# Acids Beside Phenylalanines: Designing a Nanobody for a Glyoxalase-Family Protein

Some protein surfaces ask a binder for two different things at once. This one offers a greasy patch containing neighbouring phenylalanines, and close by it carries many acidic side chains with a few basic ones among them. A binder has to bury oily side chains against the patch without stranding its own charges, and it has to answer the acids without crowding the loops that carry them.

The target is a glyoxalase/bleomycin resistance/dioxygenase family protein from Bacteroidota, and the sequence shown may be only one domain of it. The binder is a nanobody, a single antibody domain that usually reaches its target through three variable loops. The structures and the binding outcomes below are all computer predictions; none of them has been measured.

Target sequence: MEFDRTGIILYTSEYKKCVEFYRNIIGLTKMFETENLTCFKFGGSYLMVELADEYRGTETESDRIKTCLRMNVPNVKELADKLTEKNVEVDYQEHSWGTIAKFFDPDGNLCAFRDSDTFEKQIIK

Starting nanobody: QVQLVESGGGLVQAGGSLRLSCAASGSTSVFRLSGWYRQAPGKQRELVAAINHRGSIKYADSVKGRFTLSRDNAKNTVYLQMNSLKPEDTAVYYCNVLRLKEYWGQGTQVTVSS

Residues are numbered sequentially along each chain as shown, not by an antibody numbering scheme.

## The starting contacts

In the starting model, the nanobody's third loop supplies the oily contact: Leu100 lies against target residues Val90, Phe103 and Phe104, among others. Next to it, Arg99 forms a salt bridge with the target's Glu89, and Tyr103 both hydrogen-bonds to Glu89 and rests on it. The first loop sends Arg32 to the target's Glu59 and to the backbone of Asp63. The second loop adds polar contacts, from Asn52 to Asp63 and from Arg54 to Ser62.

Each step below makes one edit to the parent sequence, meaning the best design so far.

## Positions 33 and 99

Can a larger, aromatic side chain do better in the middle of the first loop? The edit is Leu33→Phe. In the parent sequence, Leu33 sits against the target's Thr58 and Glu59. Predicted binding is weaker with phenylalanine, so leucine stays. The model cannot settle on a reliable placement for this variant, which leaves no new contacts to interpret. The extra bulk of the ring may be hard to fit here, but that is only an inference.

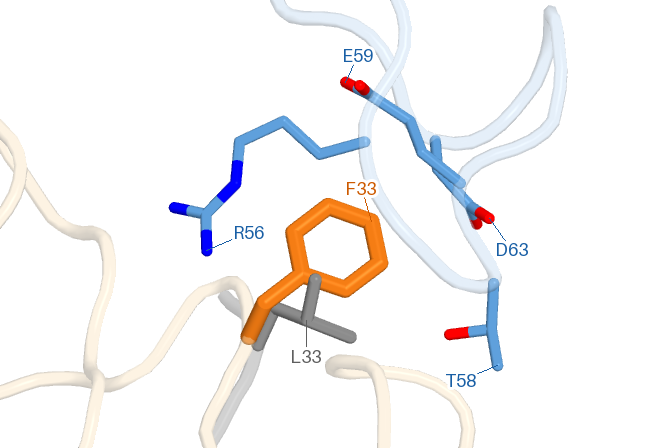
Close-up of Leu33→Phe near target residues Arg56, Thr58, Glu59 and Asp63, with the old side chain in gray, the new one in orange and the target's residues in blue. In every panel, a dashed line is a polar contact in that particular model; the text goes by what most predictions agree on, which may be fewer bonds.

What happens if the third loop gives up a charged side chain altogether? The edit is Arg99→Gly, which removes the partner of the target's Glu89 in that salt bridge. Predicted binding is stronger, and glycine joins the parent sequence. Gly99 itself makes only slight contact with the target's Phe104. Elsewhere, Ser27 now rests on Glu89, and the backbone of Thr28 hydrogen-bonds to the backbones of Asn87 and Glu89. A plausible reading is that losing a large side chain makes room for a closer fit, worth more than the salt bridge.

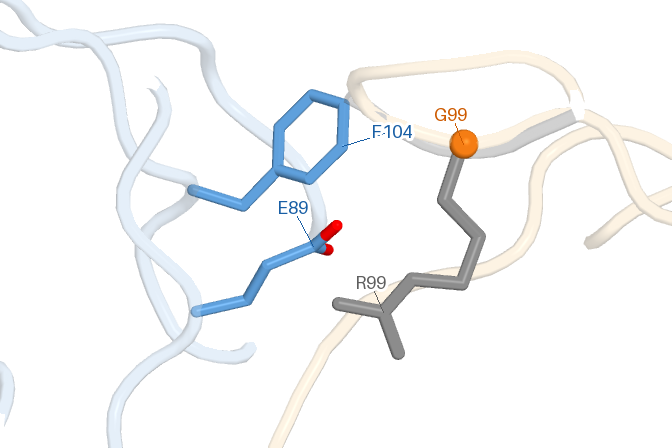
Close-up of Arg99→Gly near target residues Glu89 and Phe104.

## Leu100 and the phenylalanine patch

Would an aromatic residue with a polar tip suit the greasy patch? The edit is Leu100→Tyr. The leucine touches target residues Glu89, Val90, Lys102, Phe103 and Phe104, the broadest contact in the third loop. Predicted affinity decreases sharply, and leucine is kept. No dependable pose emerges for the tyrosine variant, so its contacts cannot be read. Tyrosine is both larger and more polar than leucine, and either difference could be at fault.

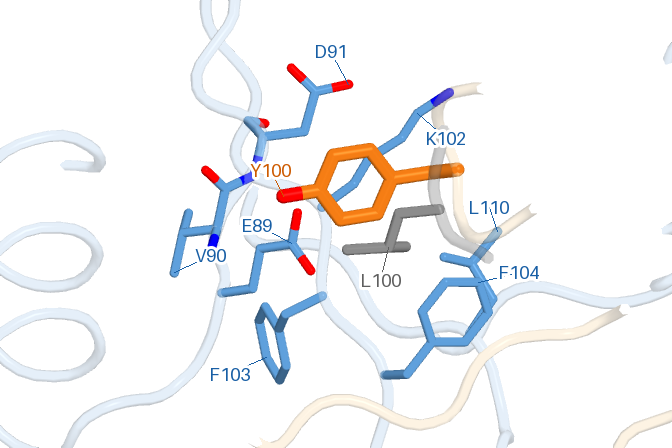
Close-up of Leu100→Tyr near target residues Glu89, Val90, Asp91, Lys102, Phe103, Phe104 and Leu110.

Is the polar tip the problem, or is it the ring? The edit Leu100→Phe puts the question directly, since phenylalanine is oily like leucine but bulkier. The side chain being replaced has the same contacts as in the previous step. This edit, too, is expected to hurt binding badly, and the parent sequence does not change. Again the model finds no trustworthy placement. Because phenylalanine has no polar group, oiliness alone does not seem to be enough; the size and shape of leucine probably matter as well.

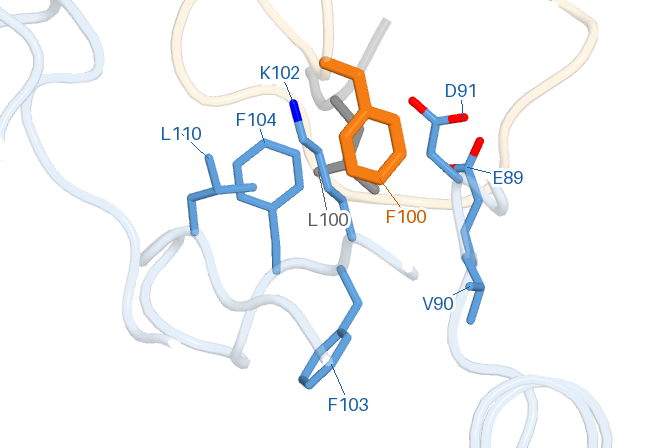
Close-up of Leu100→Phe near target residues Glu89, Val90, Asp91, Lys102, Phe103, Phe104 and Leu110.

## The first loop, from Arg32 to Thr28

Does the arginine at position 32 earn its place through its charge or through its bulk? In the parent sequence, Arg32 forms a salt bridge with the target's Glu59, hydrogen-bonds to the backbone of Asp63, and lies against Ile65 and Phe104. The edit Arg32→Ile keeps an oily surface but removes the charge. Predicted binding is weaker, so arginine remains. Ile32 still touches Ile65 and Phe104, but the polar links to Glu59 and Asp63 are gone. Contacts from Gln1 and Ser27 to the stretch around Glu89 vanish too, while Asn52 now rests on Asp63. The lost positive charge beside an acid is the likeliest cause.

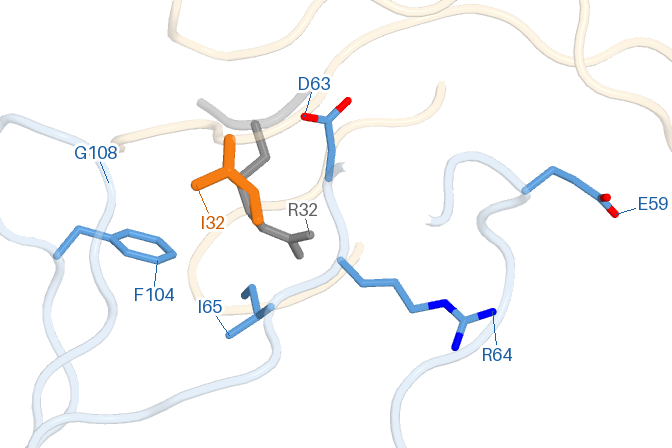
Close-up of Arg32→Ile near target residues Glu59, Asp63, Arg64, Ile65, Phe104 and Gly108.

Can the loop tolerate a rigid residue at position 30? The edit is Val30→Pro, at a place where valine touches the target's Phe104 and Gly108. Predicted affinity decreases, and valine stays. Pro30 keeps both of those contacts, so the local picture does not account for the loss. What changes lies nearby: Ser29 gains contact with Phe104, while Gln1 and Ser27 lose their hold around Glu89 and Val90. Proline restricts the backbone, which may disturb its neighbours.

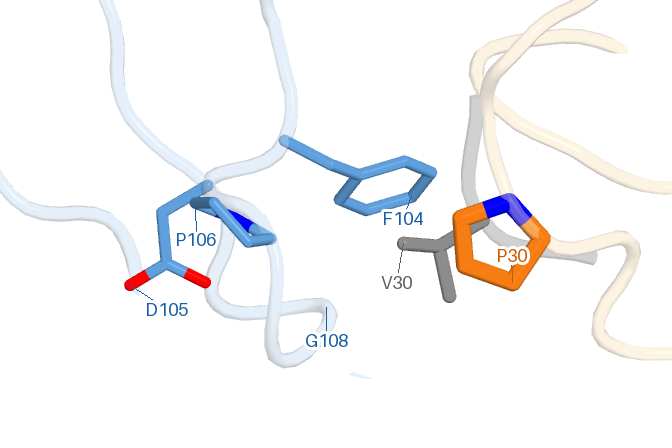
Close-up of Val30→Pro near target residues Phe104, Asp105, Pro106 and Gly108.

Position 33 comes up again, this time with a charge: what does an acid do there? The edit is Leu33→Asp, replacing a leucine that now rests on the target's Glu59 and Asp63. The change is expected to hurt, and the parent sequence keeps its leucine. Asp33 does find polar partners, hydrogen-bonding to Thr58 and to the backbone of Glu59, and both Ala50 and Asn52 pick up contacts. However, it also brings a negative charge close to the target's Asp63, and that repulsion probably outweighs the gains.

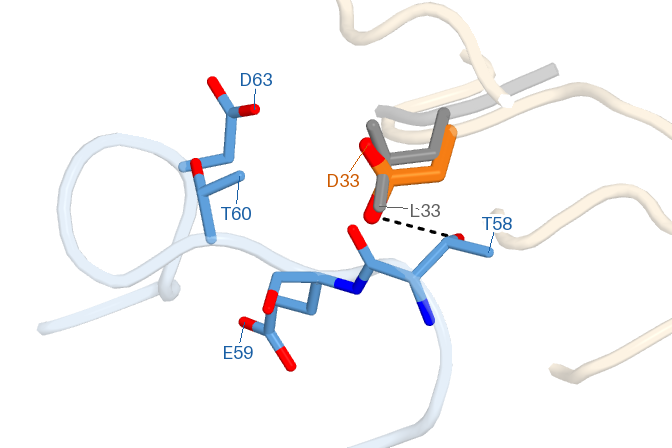
Close-up of Leu33→Asp near target residues Thr58, Glu59, Thr60 and Asp63.

With so many acids in the area, does an added positive charge at position 28 help? The edit is Thr28→Lys. Thr28 holds the target through its backbone, which hydrogen-bonds to the backbones of Asn87 and Glu89. Predicted binding is essentially unchanged, and threonine is retained. Lys28 makes the same backbone hydrogen bonds, and its side chain shows no contact of its own. Since the backbone does the work here, the choice of side chain may matter little.

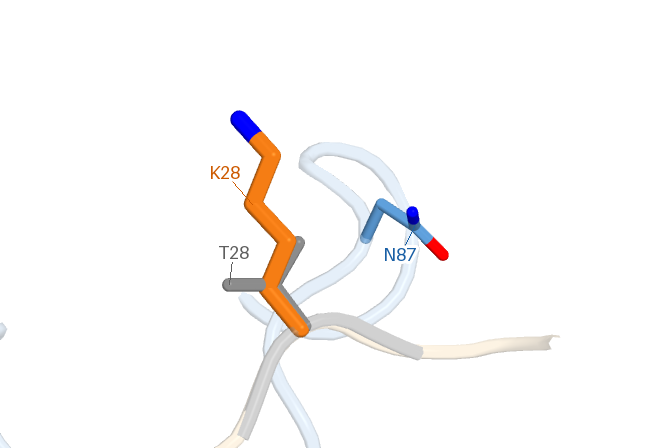
Close-up of Thr28→Lys near target residue Asn87.

## Lys101, position 53 and position 33

Is arginine a better answer than lysine to an aspartate? The edit is Lys101→Arg, in the third loop, where the lysine lies against the target's Asp91. Predicted affinity stays about level, so lysine remains. On paper the arginine does more, forming a salt bridge with Asp91 and a hydrogen bond to the backbone of Val90. The contacts do not explain why this brings no benefit. Both residues carry a positive charge, so the swap may simply offer the site little that is new.

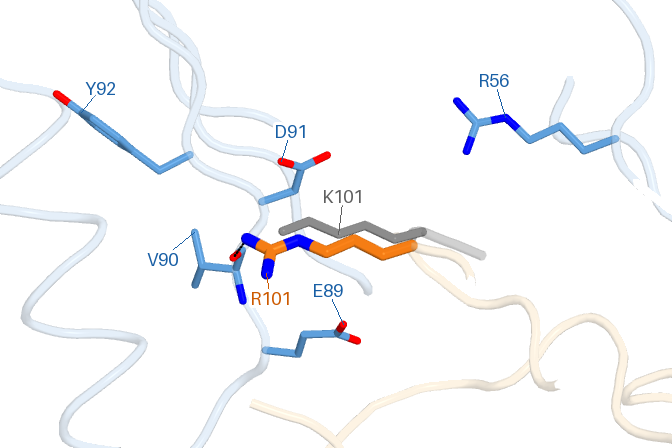
Close-up of Lys101→Arg near target residues Arg56, Glu89, Val90, Asp91 and Tyr92.

Can a longer side chain make something of a weak spot in the second loop? The edit is His53→Arg. The histidine has only a marginal contact with the target's Asp107. Predicted binding is stronger, and Arg53 is carried forward. The arginine hydrogen-bonds to the backbone of Asp107. Its greater length and its positive charge near an acidic residue both plausibly help, though this edit cannot separate the two.

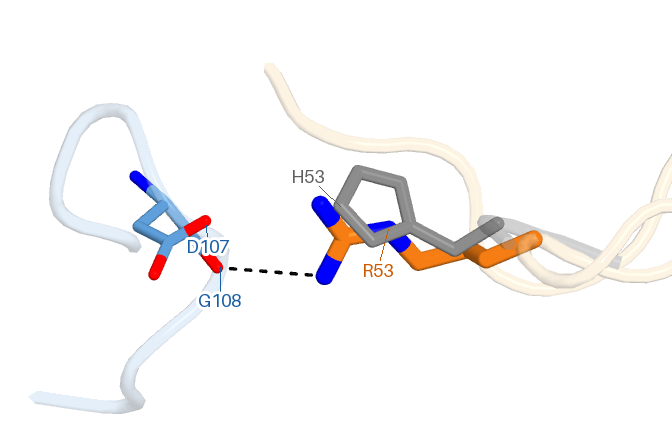
Close-up of His53→Arg near target residues Asp107 and Gly108.

If position 33 stays oily, does the shape of the side chain matter? The edit is Leu33→Ile, which keeps the same number of atoms and moves the branch closer to the backbone. In the current parent sequence, Leu33 rests on the target's Glu59. The edit is expected to help, and isoleucine enters the parent sequence. Ile33 touches both Glu59 and Asp63, while Ala50 gains contact with Thr58. An uncharged side chain of this size, branched near the backbone, seems to fill the space a little better.

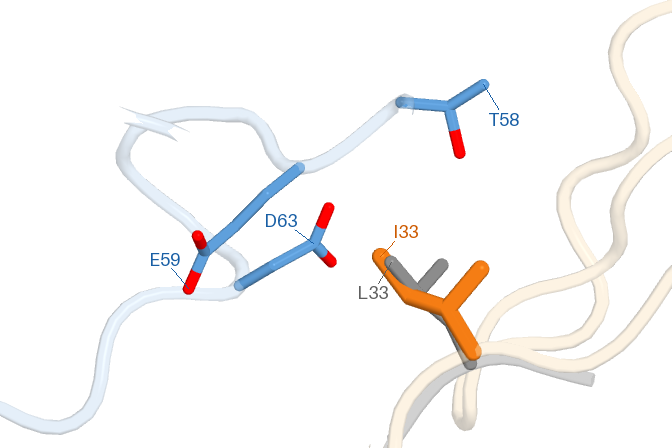
Close-up of Leu33→Ile near target residues Thr58, Glu59 and Asp63.

## Tyr103, Arg54 and Val30

Would a positive charge hold the target's Glu89 better than a tyrosine does? The edit is Tyr103→Lys. The tyrosine hydrogen-bonds to Glu89 and also rests against it. Predicted binding is far weaker with lysine, and tyrosine is kept. The model gives no reliable pose, so there are no contacts to compare. Opposite charge is evidently not enough in this prediction; the lost aromatic ring may be what counts.

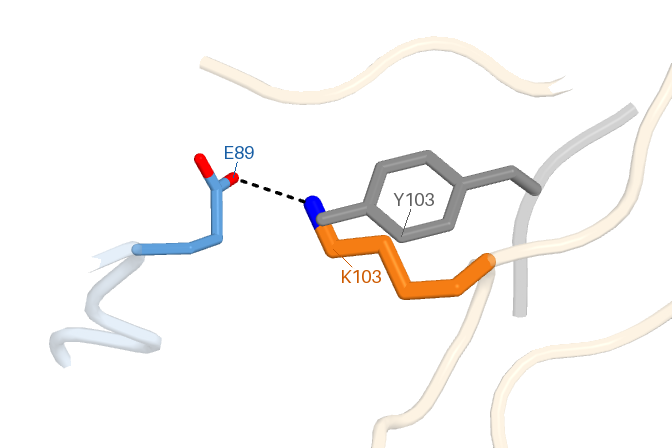
Close-up of Tyr103→Lys near target residue Glu89.

How much does the second loop's hydrogen bond to Ser62 contribute? The edit Arg54→Leu tests it by removing the side chain that makes it. Predicted binding barely moves, and arginine stays in the parent sequence. Leu54 has no stable contact with the target. The hydrogen bond therefore appears to add little, perhaps because a polar side chain gives up contact with water to form it.

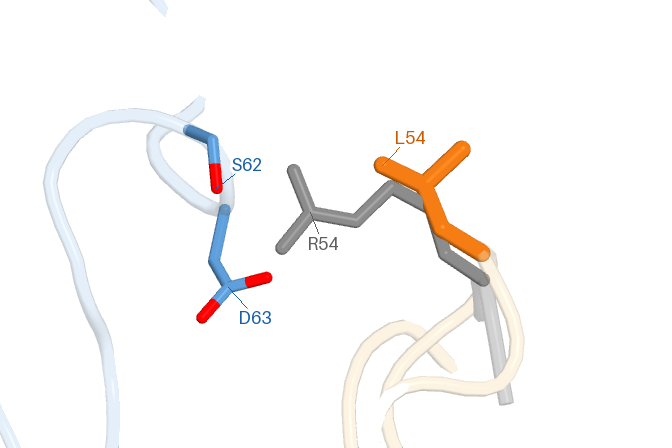
Close-up of Arg54→Leu near target residues Ser62 and Asp63.

Does position 30 need an oily side chain? The edit is Val30→Thr, which swaps valine for a residue of similar size with a polar group. Valine's contacts are with the target's Phe104 and Gly108. The predicted effect is neutral, so valine remains. Thr30 touches the same residues, which suggests that similar size is enough to preserve this contact.

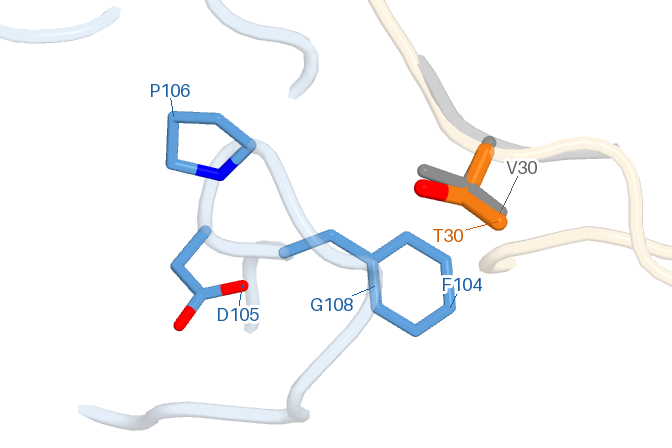
Close-up of Val30→Thr near target residues Phe104, Asp105, Pro106 and Gly108.

## The third loop, then Lys58

Could the small residue at position 99 give way to something that grips the neighbouring phenylalanine? The edit is Gly99→Phe, at a spot where glycine only grazes the target's Phe104. Predicted affinity drops steeply, and glycine is kept. No believable pose comes out for the variant. Aromatic residues often pair well, but here the bulk probably costs too much, in keeping with the earlier exchange of arginine for glycine.

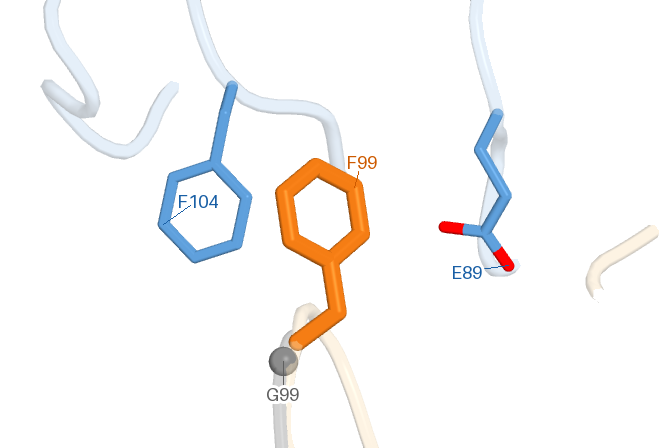
Close-up of Gly99→Phe near target residues Glu89 and Phe104.

Leu100 has acids within reach as well as phenylalanines, so might a lysine serve both? The edit is Leu100→Lys, and the leucine it replaces touches Glu89, Val90, Asp91, Lys102, Phe103 and Phe104 of the target. Binding is predicted to be much weaker, and leucine holds its place. The variant yields no confident arrangement to examine. A likely reason is that a charged group is costly to bury against oily residues, and the target's Lys102 would repel it.

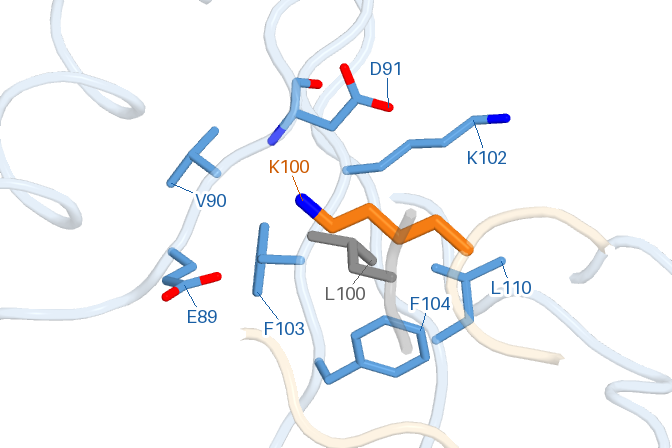
Close-up of Leu100→Lys near target residues Glu89, Val90, Asp91, Lys102, Phe103, Phe104 and Leu110.

At position 103, can a small polar residue stand in for tyrosine? The edit Tyr103→Asn keeps the ability to hydrogen-bond but removes the ring that rests on the target's Glu89. It is expected to hurt severely, and tyrosine stays. The model again fails to commit to a placement. Hydrogen-bonding ability alone does not appear to replace what tyrosine provides.

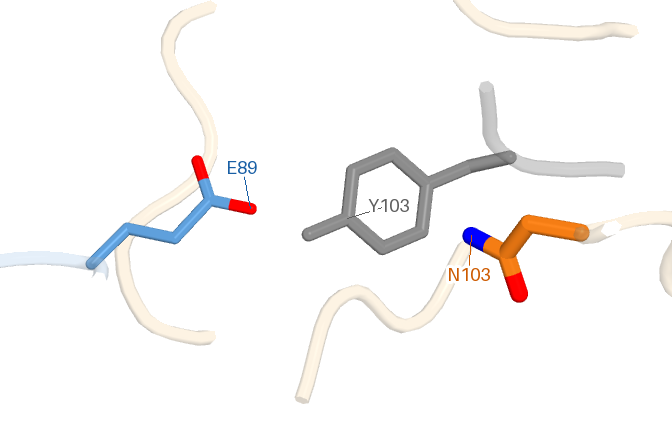
Close-up of Tyr103→Asn near target residue Glu89, with the variant laid onto the earlier design's pose.

Then what about bulk without the polar group? The edit is Tyr103→Met, a flexible, oily side chain in place of one that both rests on Glu89 and hydrogen-bonds to it. Predicted binding falls by a wide margin, and the parent sequence is unchanged. Met103 keeps no lasting contact with the target, and contacts also disappear between Val30 and Gly108 and between Lys101 and Asp91. Tyrosine probably matters because it combines an aromatic ring with a polar group.

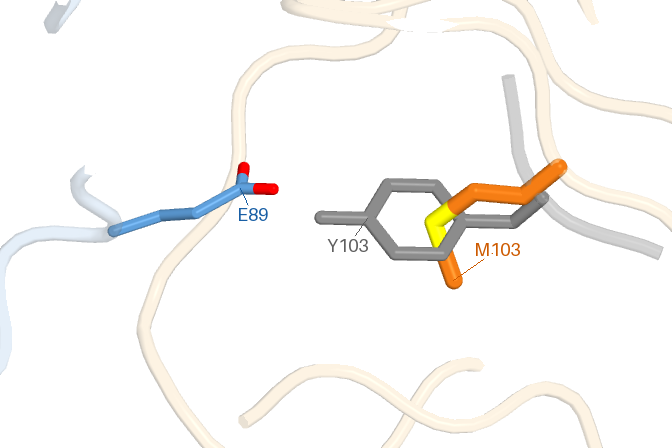
Close-up of Tyr103→Met near target residue Glu89.

Does a lysine at the edge of the second loop do anything useful? The edit is Lys58→Thr, where the lysine makes only a faint contact with the target's Thr58. Predicted binding is about the same, so lysine stays. Thr58 of the binder makes no steady contact with the target. With so little touching beforehand, there is little to lose.

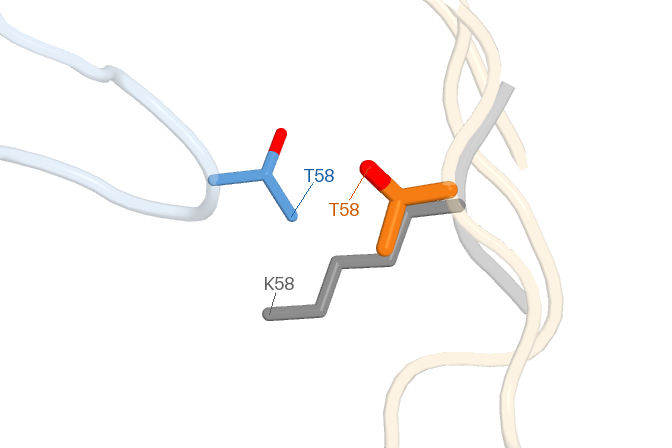
Close-up of Lys58→Thr near target residue Thr58.

## The finished sequence

The best design carries three edits relative to the start: Arg99→Gly, His53→Arg and Leu33→Ile. Its predicted binding is far stronger than the starting nanobody's, although the model is only moderately confident in the interface.

Final nanobody: QVQLVESGGGLVQAGGSLRLSCAASGSTSVFRISGWYRQAPGKQRELVAAINRRGSIKYADSVKGRFTLSRDNAKNTVYLQMNSLKPEDTAVYYCNVLGLKEYWGQGTQVTVSS

In this model, Leu100 still covers the phenylalanine patch, Arg32 still pairs with Glu59, and Tyr103 still holds Glu89. Ser29 also hydrogen-bonds to Glu89, and the binder's Glu102 forms a salt bridge with the target's Arg56. Arg53 no longer shows a clear contact, so the reason for its benefit remains uncertain.

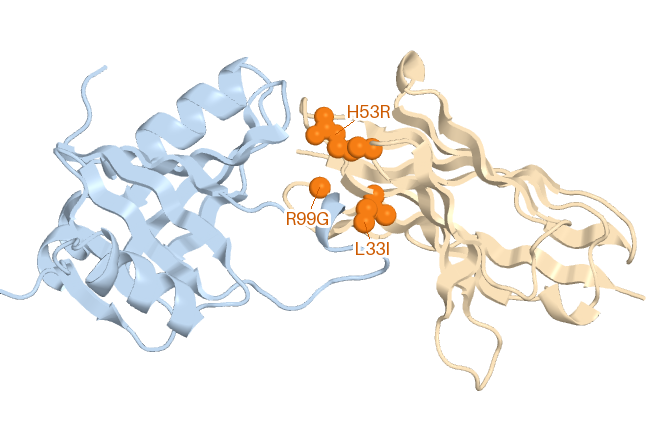
The whole final complex, with the target in pale blue, the binder in pale orange, and the side chains that differ from the start shown as orange spheres.

## What this target wants from a binder

The predictions favor a leucine at position 100, against Val90, Phe103 and Phe104 of the target. Tyrosine, phenylalanine and lysine all do much worse there, so the patch seems to want an oily side chain of moderate size, neither ringed nor charged. Position 103 favors tyrosine beside Glu89: a charge, a small polar group and an oily chain each fail to replace it.

Next to these, position 99 favors glycine. Arginine is worse even with a salt bridge, and phenylalanine is much worse, so bulk is best avoided there.

In the first loop, position 32 favors arginine to answer Glu59 and Asp63, though isoleucine is the only alternative tried. Position 33 favors a compact, uncharged, oily residue, with isoleucine ahead of leucine; an aromatic ring or a negative charge is expected to hurt. Position 30 accepts valine or threonine but not proline.

In the second loop, arginine is favored over histidine at position 53, for reasons that are not settled. Positions 28, 54, 58 and 101 look tolerant of the single substitutions tried, which makes them reasonable places to adjust other properties.

The broader lesson is that an acidic surface does not reward every positive charge. In these predictions, a well-placed arginine helps at positions 32 and 53, yet a salt bridge can be worth less than the space its side chain takes up.